# Designing an antibody against NADH-quinone oxidoreductase subunit C

The target is subunit C of NADH-quinone oxidoreductase from Methanomicrobiales, possibly just one domain of it. The site is largely helical, with neighbouring strand and loop residues, and mixes hydrophobic and charged side chains.

Target sequence: MMEPQTIVEITIGDVIPKAEQAKKDGHRLVLMSCTKIEDTFEIVYTYEKNLKLANYRITVKQEDEIPSISGIYWGSFVYENEINDLYGLNVKGINIDFKGTFFQTSVKHPFNVTITRGDDACQNR

The binder is an antibody Fv with a heavy chain (HC) and a light chain (LC), each numbered sequentially.

Starting sequences: VH: EVQLVQSGAEVKKPGESLKISCKGSGYNFTKRYLGWVRQMPGKGLEWMGIIYPSKSNTRYSPSFQGQVTISADKSISTAYLQWSSLKASDTAMYYCARYLKGKLYMGFWGQGTLVTVSS VL: DIQMTQSPSSLSASVGDRVTITCRASQSVFNELNWYQQKPGKAPKLLIYAASNLQSGVPSRFSGSGSGTDFTLTISSLQPEDFATYYCQQYEEEPLTFGQGTKVEVK

Every structure and outcome here is computed; none comes from measurement.

## Design 1

In what direction, if any, would Y to N at HC position 52, R to M at HC position 59 and E to D at LC position 32 move predicted binding?

Result: Downward, so the starting design remains the running best.

Originally, HC R59 packs against target I96, HC Y52 grazes target N81, E82 and D85, and LC E32 grazes target R28. The variant cannot be placed reliably, so its contacts offer no explanation.

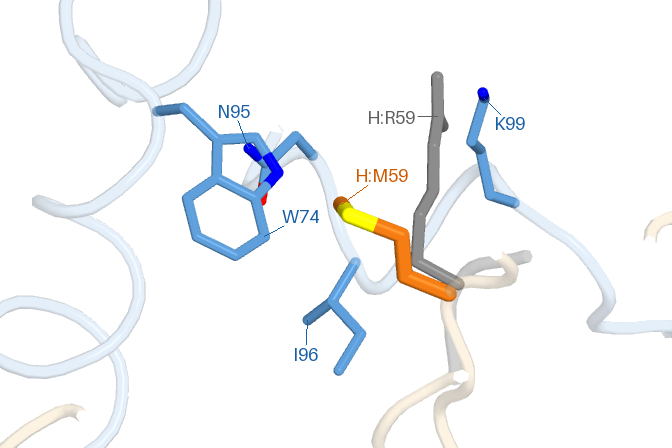
R to M at HC position 59 near target W74, N95, I96 and K99, with the old side chain gray, the new one orange and target residues blue. Dashes in these pictures mark polar contacts in a single prediction; the discussion ignores those that don't recur across predictions.

## Design 2

Categorise the predicted effect of Y to G at HC position 33: affinity-enhancing, affinity-reducing or affinity-neutral.

Result: Affinity-enhancing in the model. This becomes the running best.

HC Y33, in the first binding loop, packs against target F77 and V78 and hydrogen-bonds to N81 and the F77 backbone. Glycine makes no lasting contact, but the binder shifts: HC Y52 and N57 settle against target F77, while LC F30 leaves target G26. Removing the ring may let its neighbours fit better.

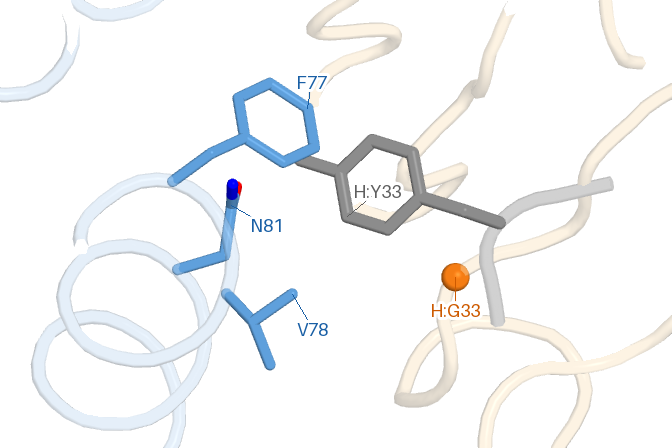
Y to G at HC position 33, with target F77, V78 and N81.

## Design 3

Characterise the predicted binding outcome of Y to F at HC position 52, L to I at HC position 104 and E to S at LC position 94.

Result: Improved binding is predicted, and all three mutations carry forward.

Without its hydroxyl, HC residue 52 loses contact with target D85 but adds V78, keeping F77, N81 and E82. HC I104 adds target Y79 to G75 and V78, and LC residue 94 stays against target W74. The binder shifts, giving up the salt bridge from LC E92 to target K23. Better hydrophobic packing may compensate, though no single mutation can be credited.

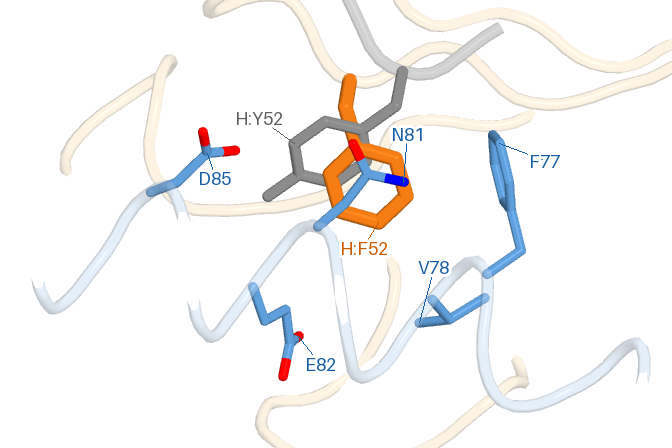
Y to F at HC position 52, with target F77, V78, N81, E82 and D85.

## Design 4

Would swapping the running best for a variant with I to G at HC position 50, F to V at HC position 52 and T to V at HC position 58 improve predicted binding?

Result: No, a large predicted setback. Design 3 stays.

In the running best, HC I50 and F52 both press on target F77, which HC T58 only brushes. The variant has no trustworthy binding position. Shrinking both packing residues plausibly leaves this hydrophobic patch poorly covered.

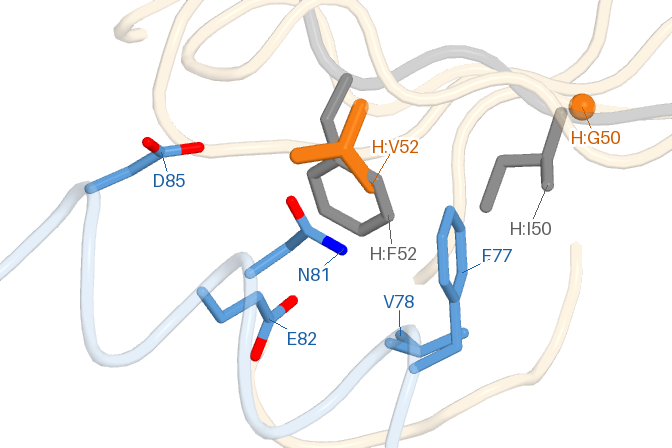
F to V at HC position 52 and I to G at HC position 50, laid onto the earlier pose beside target F77, V78, N81, E82 and D85.

## Design 5

For predicted binding, is the variant with F to Y at HC position 52, K to N at HC position 55 and I to L at HC position 104 an upgrade or a downgrade?

Result: A large downgrade in the model. Design 3 stays.

The binder moves, and HC Y52 hydrogen-bonds to target D85 in place of phenylalanine's broad packing. HC L104 trades target G75 and Y79 for W74. HC residue 55, formerly skimming target Q123 and R125, makes no stable contact. Salt bridges to target D85 and K23 return, but apparently cannot offset the lost packing.

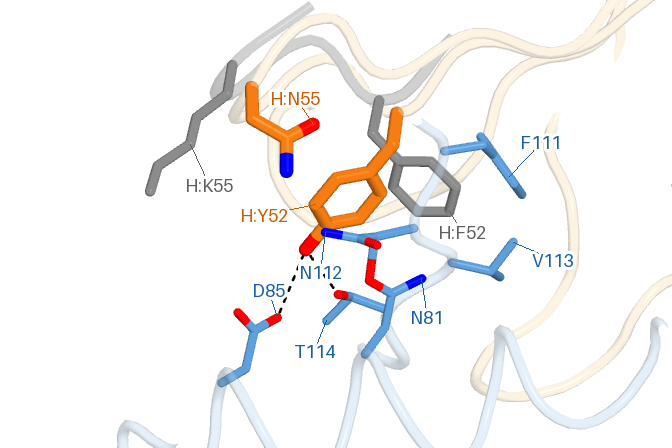
F to Y at HC position 52 and K to N at HC position 55, with the old binder laid onto the new pose, near target N81, D85 and F111 to T114.

## Design 6

True or false: a variant with G to H at HC position 33, K to N at HC position 55 and N to D at LC position 31 is predicted to outperform the running best.

Result: True, it is expected to bind better, and it becomes the running best.

The binder shifts, and HC H33 packs against target F77, V78 and E82 where glycine offered nothing. It and HC N55 both hydrogen-bond to target N81. LC residue 31 turns its hydrogen bond with target R28 into a salt bridge. Histidine may suit this mixed surface because it is polar and smaller than tyrosine, but the mutations' contributions cannot be separated.

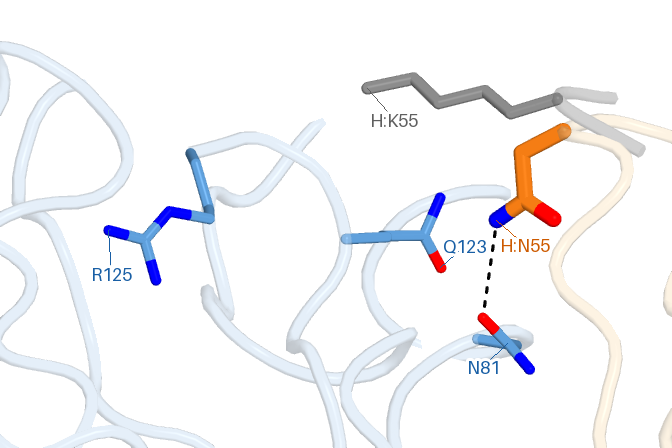
K to N at HC position 55, with target N81, Q123 and R125.

## Design 7

In what direction, if any, would G to E at HC position 102, D to R at LC position 31 and E to K at LC position 32 move predicted binding?

Result: Downward. Design 6 remains the running best.

Both LC salt bridges to target R28 vanish: LC R31 finds no stable partner, and LC K32 hydrogen-bonds to the target L29 backbone. HC residue 102 keeps its backbone hydrogen bond to target E82 but brings a negative charge beside it. Mismatched charge is the likely cost at both places.

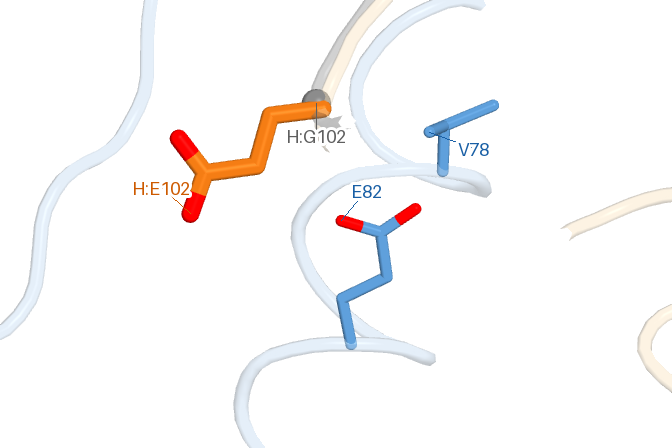
G to E at HC position 102, with target V78 and E82.

## Design 8

Categorise the predicted effect of H to Q at HC position 33, R to M at HC position 59 and P to Q at LC position 95: affinity-enhancing, affinity-reducing or affinity-neutral.

Result: Strongly affinity-reducing in the model. Design 6 stays.

With the binder repositioned, HC Q33 keeps only target V78 of histidine's partners. HC M59 packs against target W74 and F77 but cannot make arginine's hydrogen bonds to S70 and the I94 backbone. LC residue 95 has no lasting contact in either form. The HC losses probably matter most.

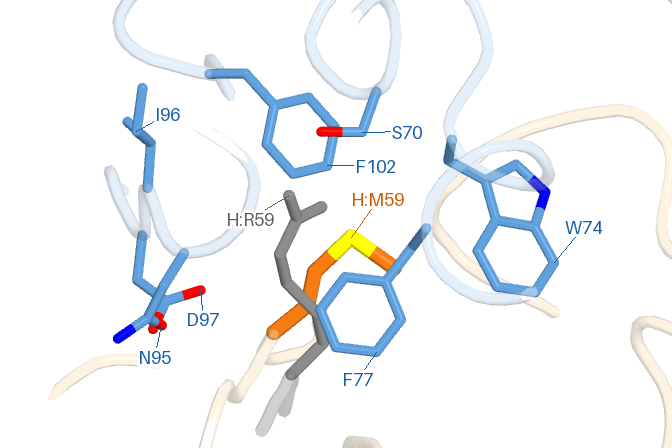
R to M at HC position 59, with target S70, W74, F77, N95, I96, D97 and F102.

## Design 9

Characterise the predicted binding outcome of H to W at HC position 33, I to L at HC position 50 and F to L at HC position 52.

Result: Severely impaired binding is predicted. Design 6 stays.

The original three residues together cover target F77, V78, N81, E82 and D85. No dependable model of the new complex emerges. Tryptophan may crowd position 33, as tyrosine seemingly does, but either leucine could also be responsible.

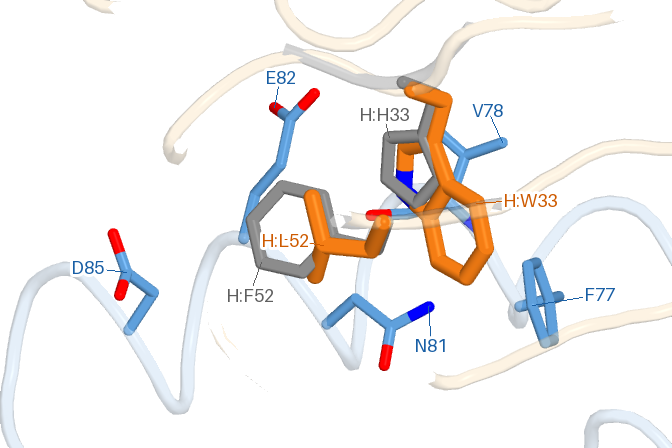
H to W at HC position 33 and F to L at HC position 52, laid onto the earlier pose beside target F77, V78, N81, E82 and D85.

## Design 10

Would swapping the running best for a variant with F to Q at HC position 52 and K to H at HC position 101 improve predicted binding?

Result: No, a large predicted setback. Design 6 stays.

HC Q52 still touches target N81 and hydrogen-bonds to D85, but loses phenylalanine's packing on E82 and D85. HC residue 101 goes from brushing target E82 to resting against Q123. The binder shifts, breaking the salt bridges from HC K31 to target D85 and LC E32 to target R28. Again, a hydrogen bond seems a poor substitute for phenylalanine's packing.

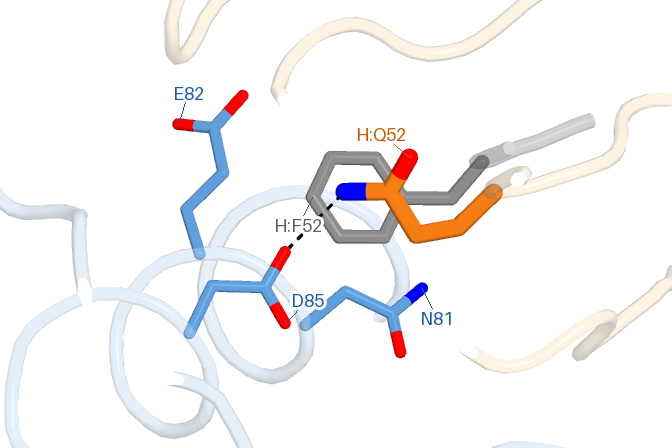
F to Q at HC position 52, with target N81, E82 and D85.

## Design 11

For predicted binding, is the variant with G to P at HC position 107 and S to M at LC position 94 an upgrade or a downgrade?

Result: An upgrade in the model, and the new running best.

LC residue 94 packs against target W74 before and after, but methionine offers the ring more nonpolar surface. HC residue 107 makes no stable contact either way, though proline could stiffen its loop. HC H33 also gains a hydrogen bond to target E82. Either mutation could account for the gain.

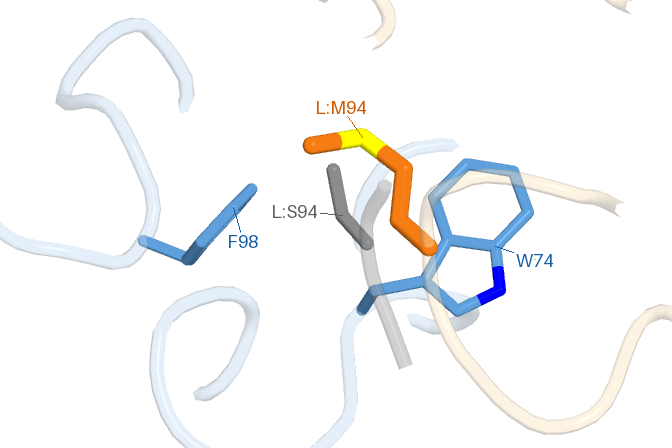
S to M at LC position 94, with target W74 and F98.

## Design 12

True or false: a variant with R to D at HC position 59 and L to V at HC position 100 is predicted to outperform the running best.

Result: False, it is expected to underperform. Design 11 stays.

HC D59 keeps target F77 and N95 and hydrogen-bonds to W74, but loses arginine's bonds to S70 and the I94 backbone. The salt bridge from LC E32 to target R28 also goes. HC residue 100 only skims target E82 in both forms, so suspicion falls on position 59.

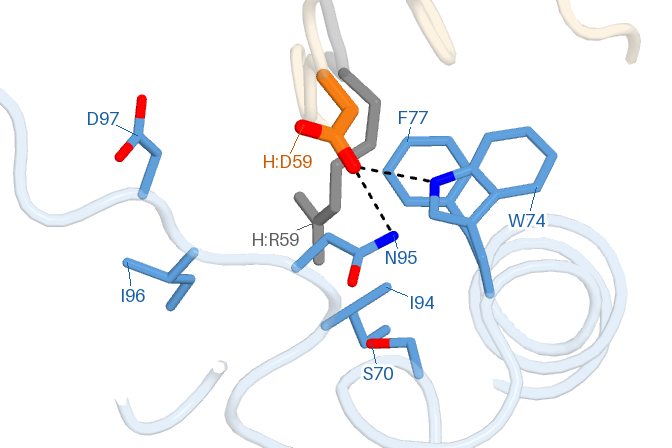
R to D at HC position 59, with target S70, W74, F77 and I94 to D97.

## Design 13

In what direction, if any, would T to L at HC position 58, R to L at HC position 59 and L to F at LC position 96 move predicted binding?

Result: Sharply downward. Design 11 stays.

The binder shifts. HC L59 packs against target W74, F77, N95 and F103 but lacks arginine's hydrogen bonds, and HC residue 58 remains marginal. LC F96 loses leucine's contact with target W74, and LC Y91 loses its backbone hydrogen bond there. The added hydrophobic bulk apparently cannot replace these contacts.

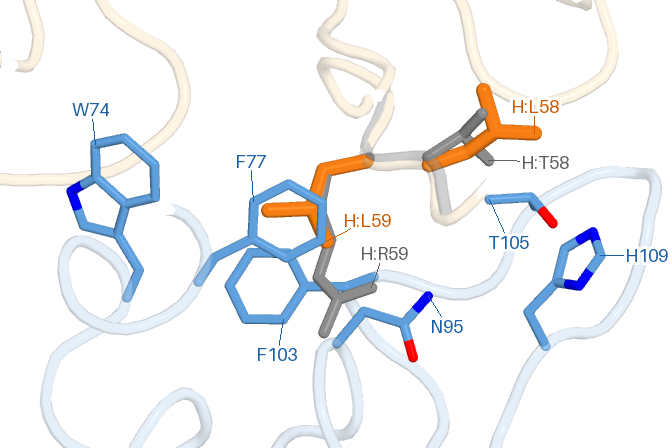
R to L at HC position 59 and T to L at HC position 58, with the old binder laid onto the new pose, near target W74, F77, N95, F103, T105 and H109.

## Design 14

Categorise the predicted effect of L to V at HC position 100 alone: affinity-enhancing, affinity-reducing or affinity-neutral.

Result: Roughly affinity-neutral in the model. Design 11 stays.

Both side chains make only glancing contact with target E82. This points to the loss of HC R59 as the cause of the setback in design 12.

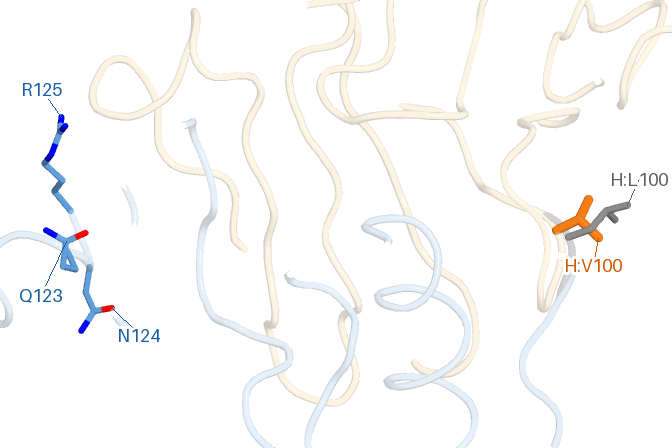
L to V at HC position 100, with target Q123, N124 and R125.

## Design 15

Characterise the predicted binding outcome of L to T at LC position 96.

Result: Impaired binding is predicted. Design 11 stays.

LC L96 packs against target W74, which the shorter, more polar threonine scarcely reaches. LC F30 also loses target H27. Since phenylalanine loses the W74 contact too, a medium-sized aliphatic side chain seems to fit best.

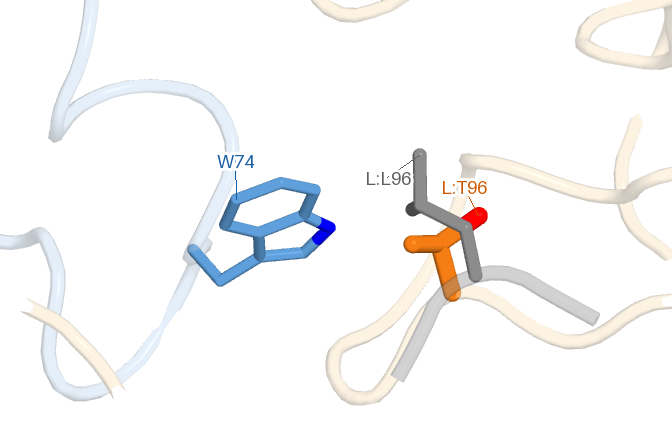
L to T at LC position 96, with target W74.

## What the target wants

Design 11 is the overall best, predicted to bind far better than the start, with a confidently modelled interface. Its new residues are HC H33, F52, N55, I104 and P107, and LC D31 and M94.

Final sequences: VH: EVQLVQSGAEVKKPGESLKISCKGSGYNFTKRHLGWVRQMPGKGLEWMGIIFPSNSNTRYSPSFQGQVTISADKSISTAYLQWSSLKASDTAMYYCARYLKGKIYMPFWGQGTLVTVSS VL: DIQMTQSPSSLSASVGDRVTITCRASQSVFDELNWYQQKPGKAPKLLIYAASNLQSGVPSRFSGSGSGTDFTLTISSLQPEDFATYYCQQYEEMPLTFGQGTKVEVK

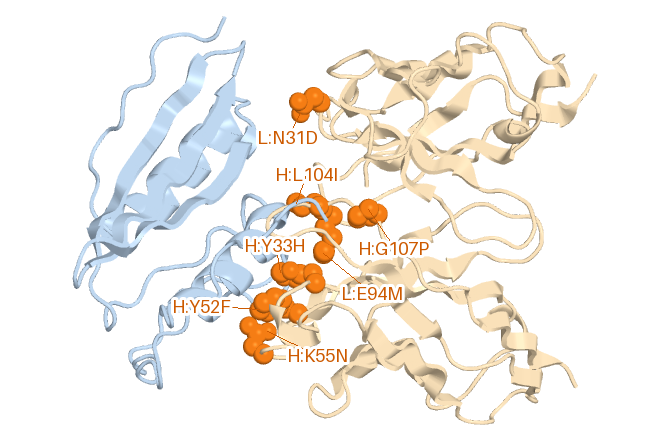
The final complex, with the target pale blue, the binder pale orange and side chains that differ from the start as orange spheres.

The predictions favor nonpolar side chains around the target's aromatic residues: HC I104 and LC M94 and L96 against W74, and HC I50 against F77. Along the target's F77 to D85 stretch, they favor a compact polar ring at HC position 33 and phenylalanine at HC position 52, with HC N55 and N57 hydrogen-bonding to target N81. HC R59 supplies a long hydrogen-bond donor for target S70 and the I94 backbone.

Complementary charges surround this core: LC D31 and E32 face target R28, LC E92 faces target K23, and HC K31 faces target D85.

The predictions discourage replacing HC F52 or R59, putting a large ring at HC position 33, changing the size of LC L96, and placing like charges beside target R28 or E82. Most of these lessons come from combined mutations, so they are firmer as patterns than as claims about single residues.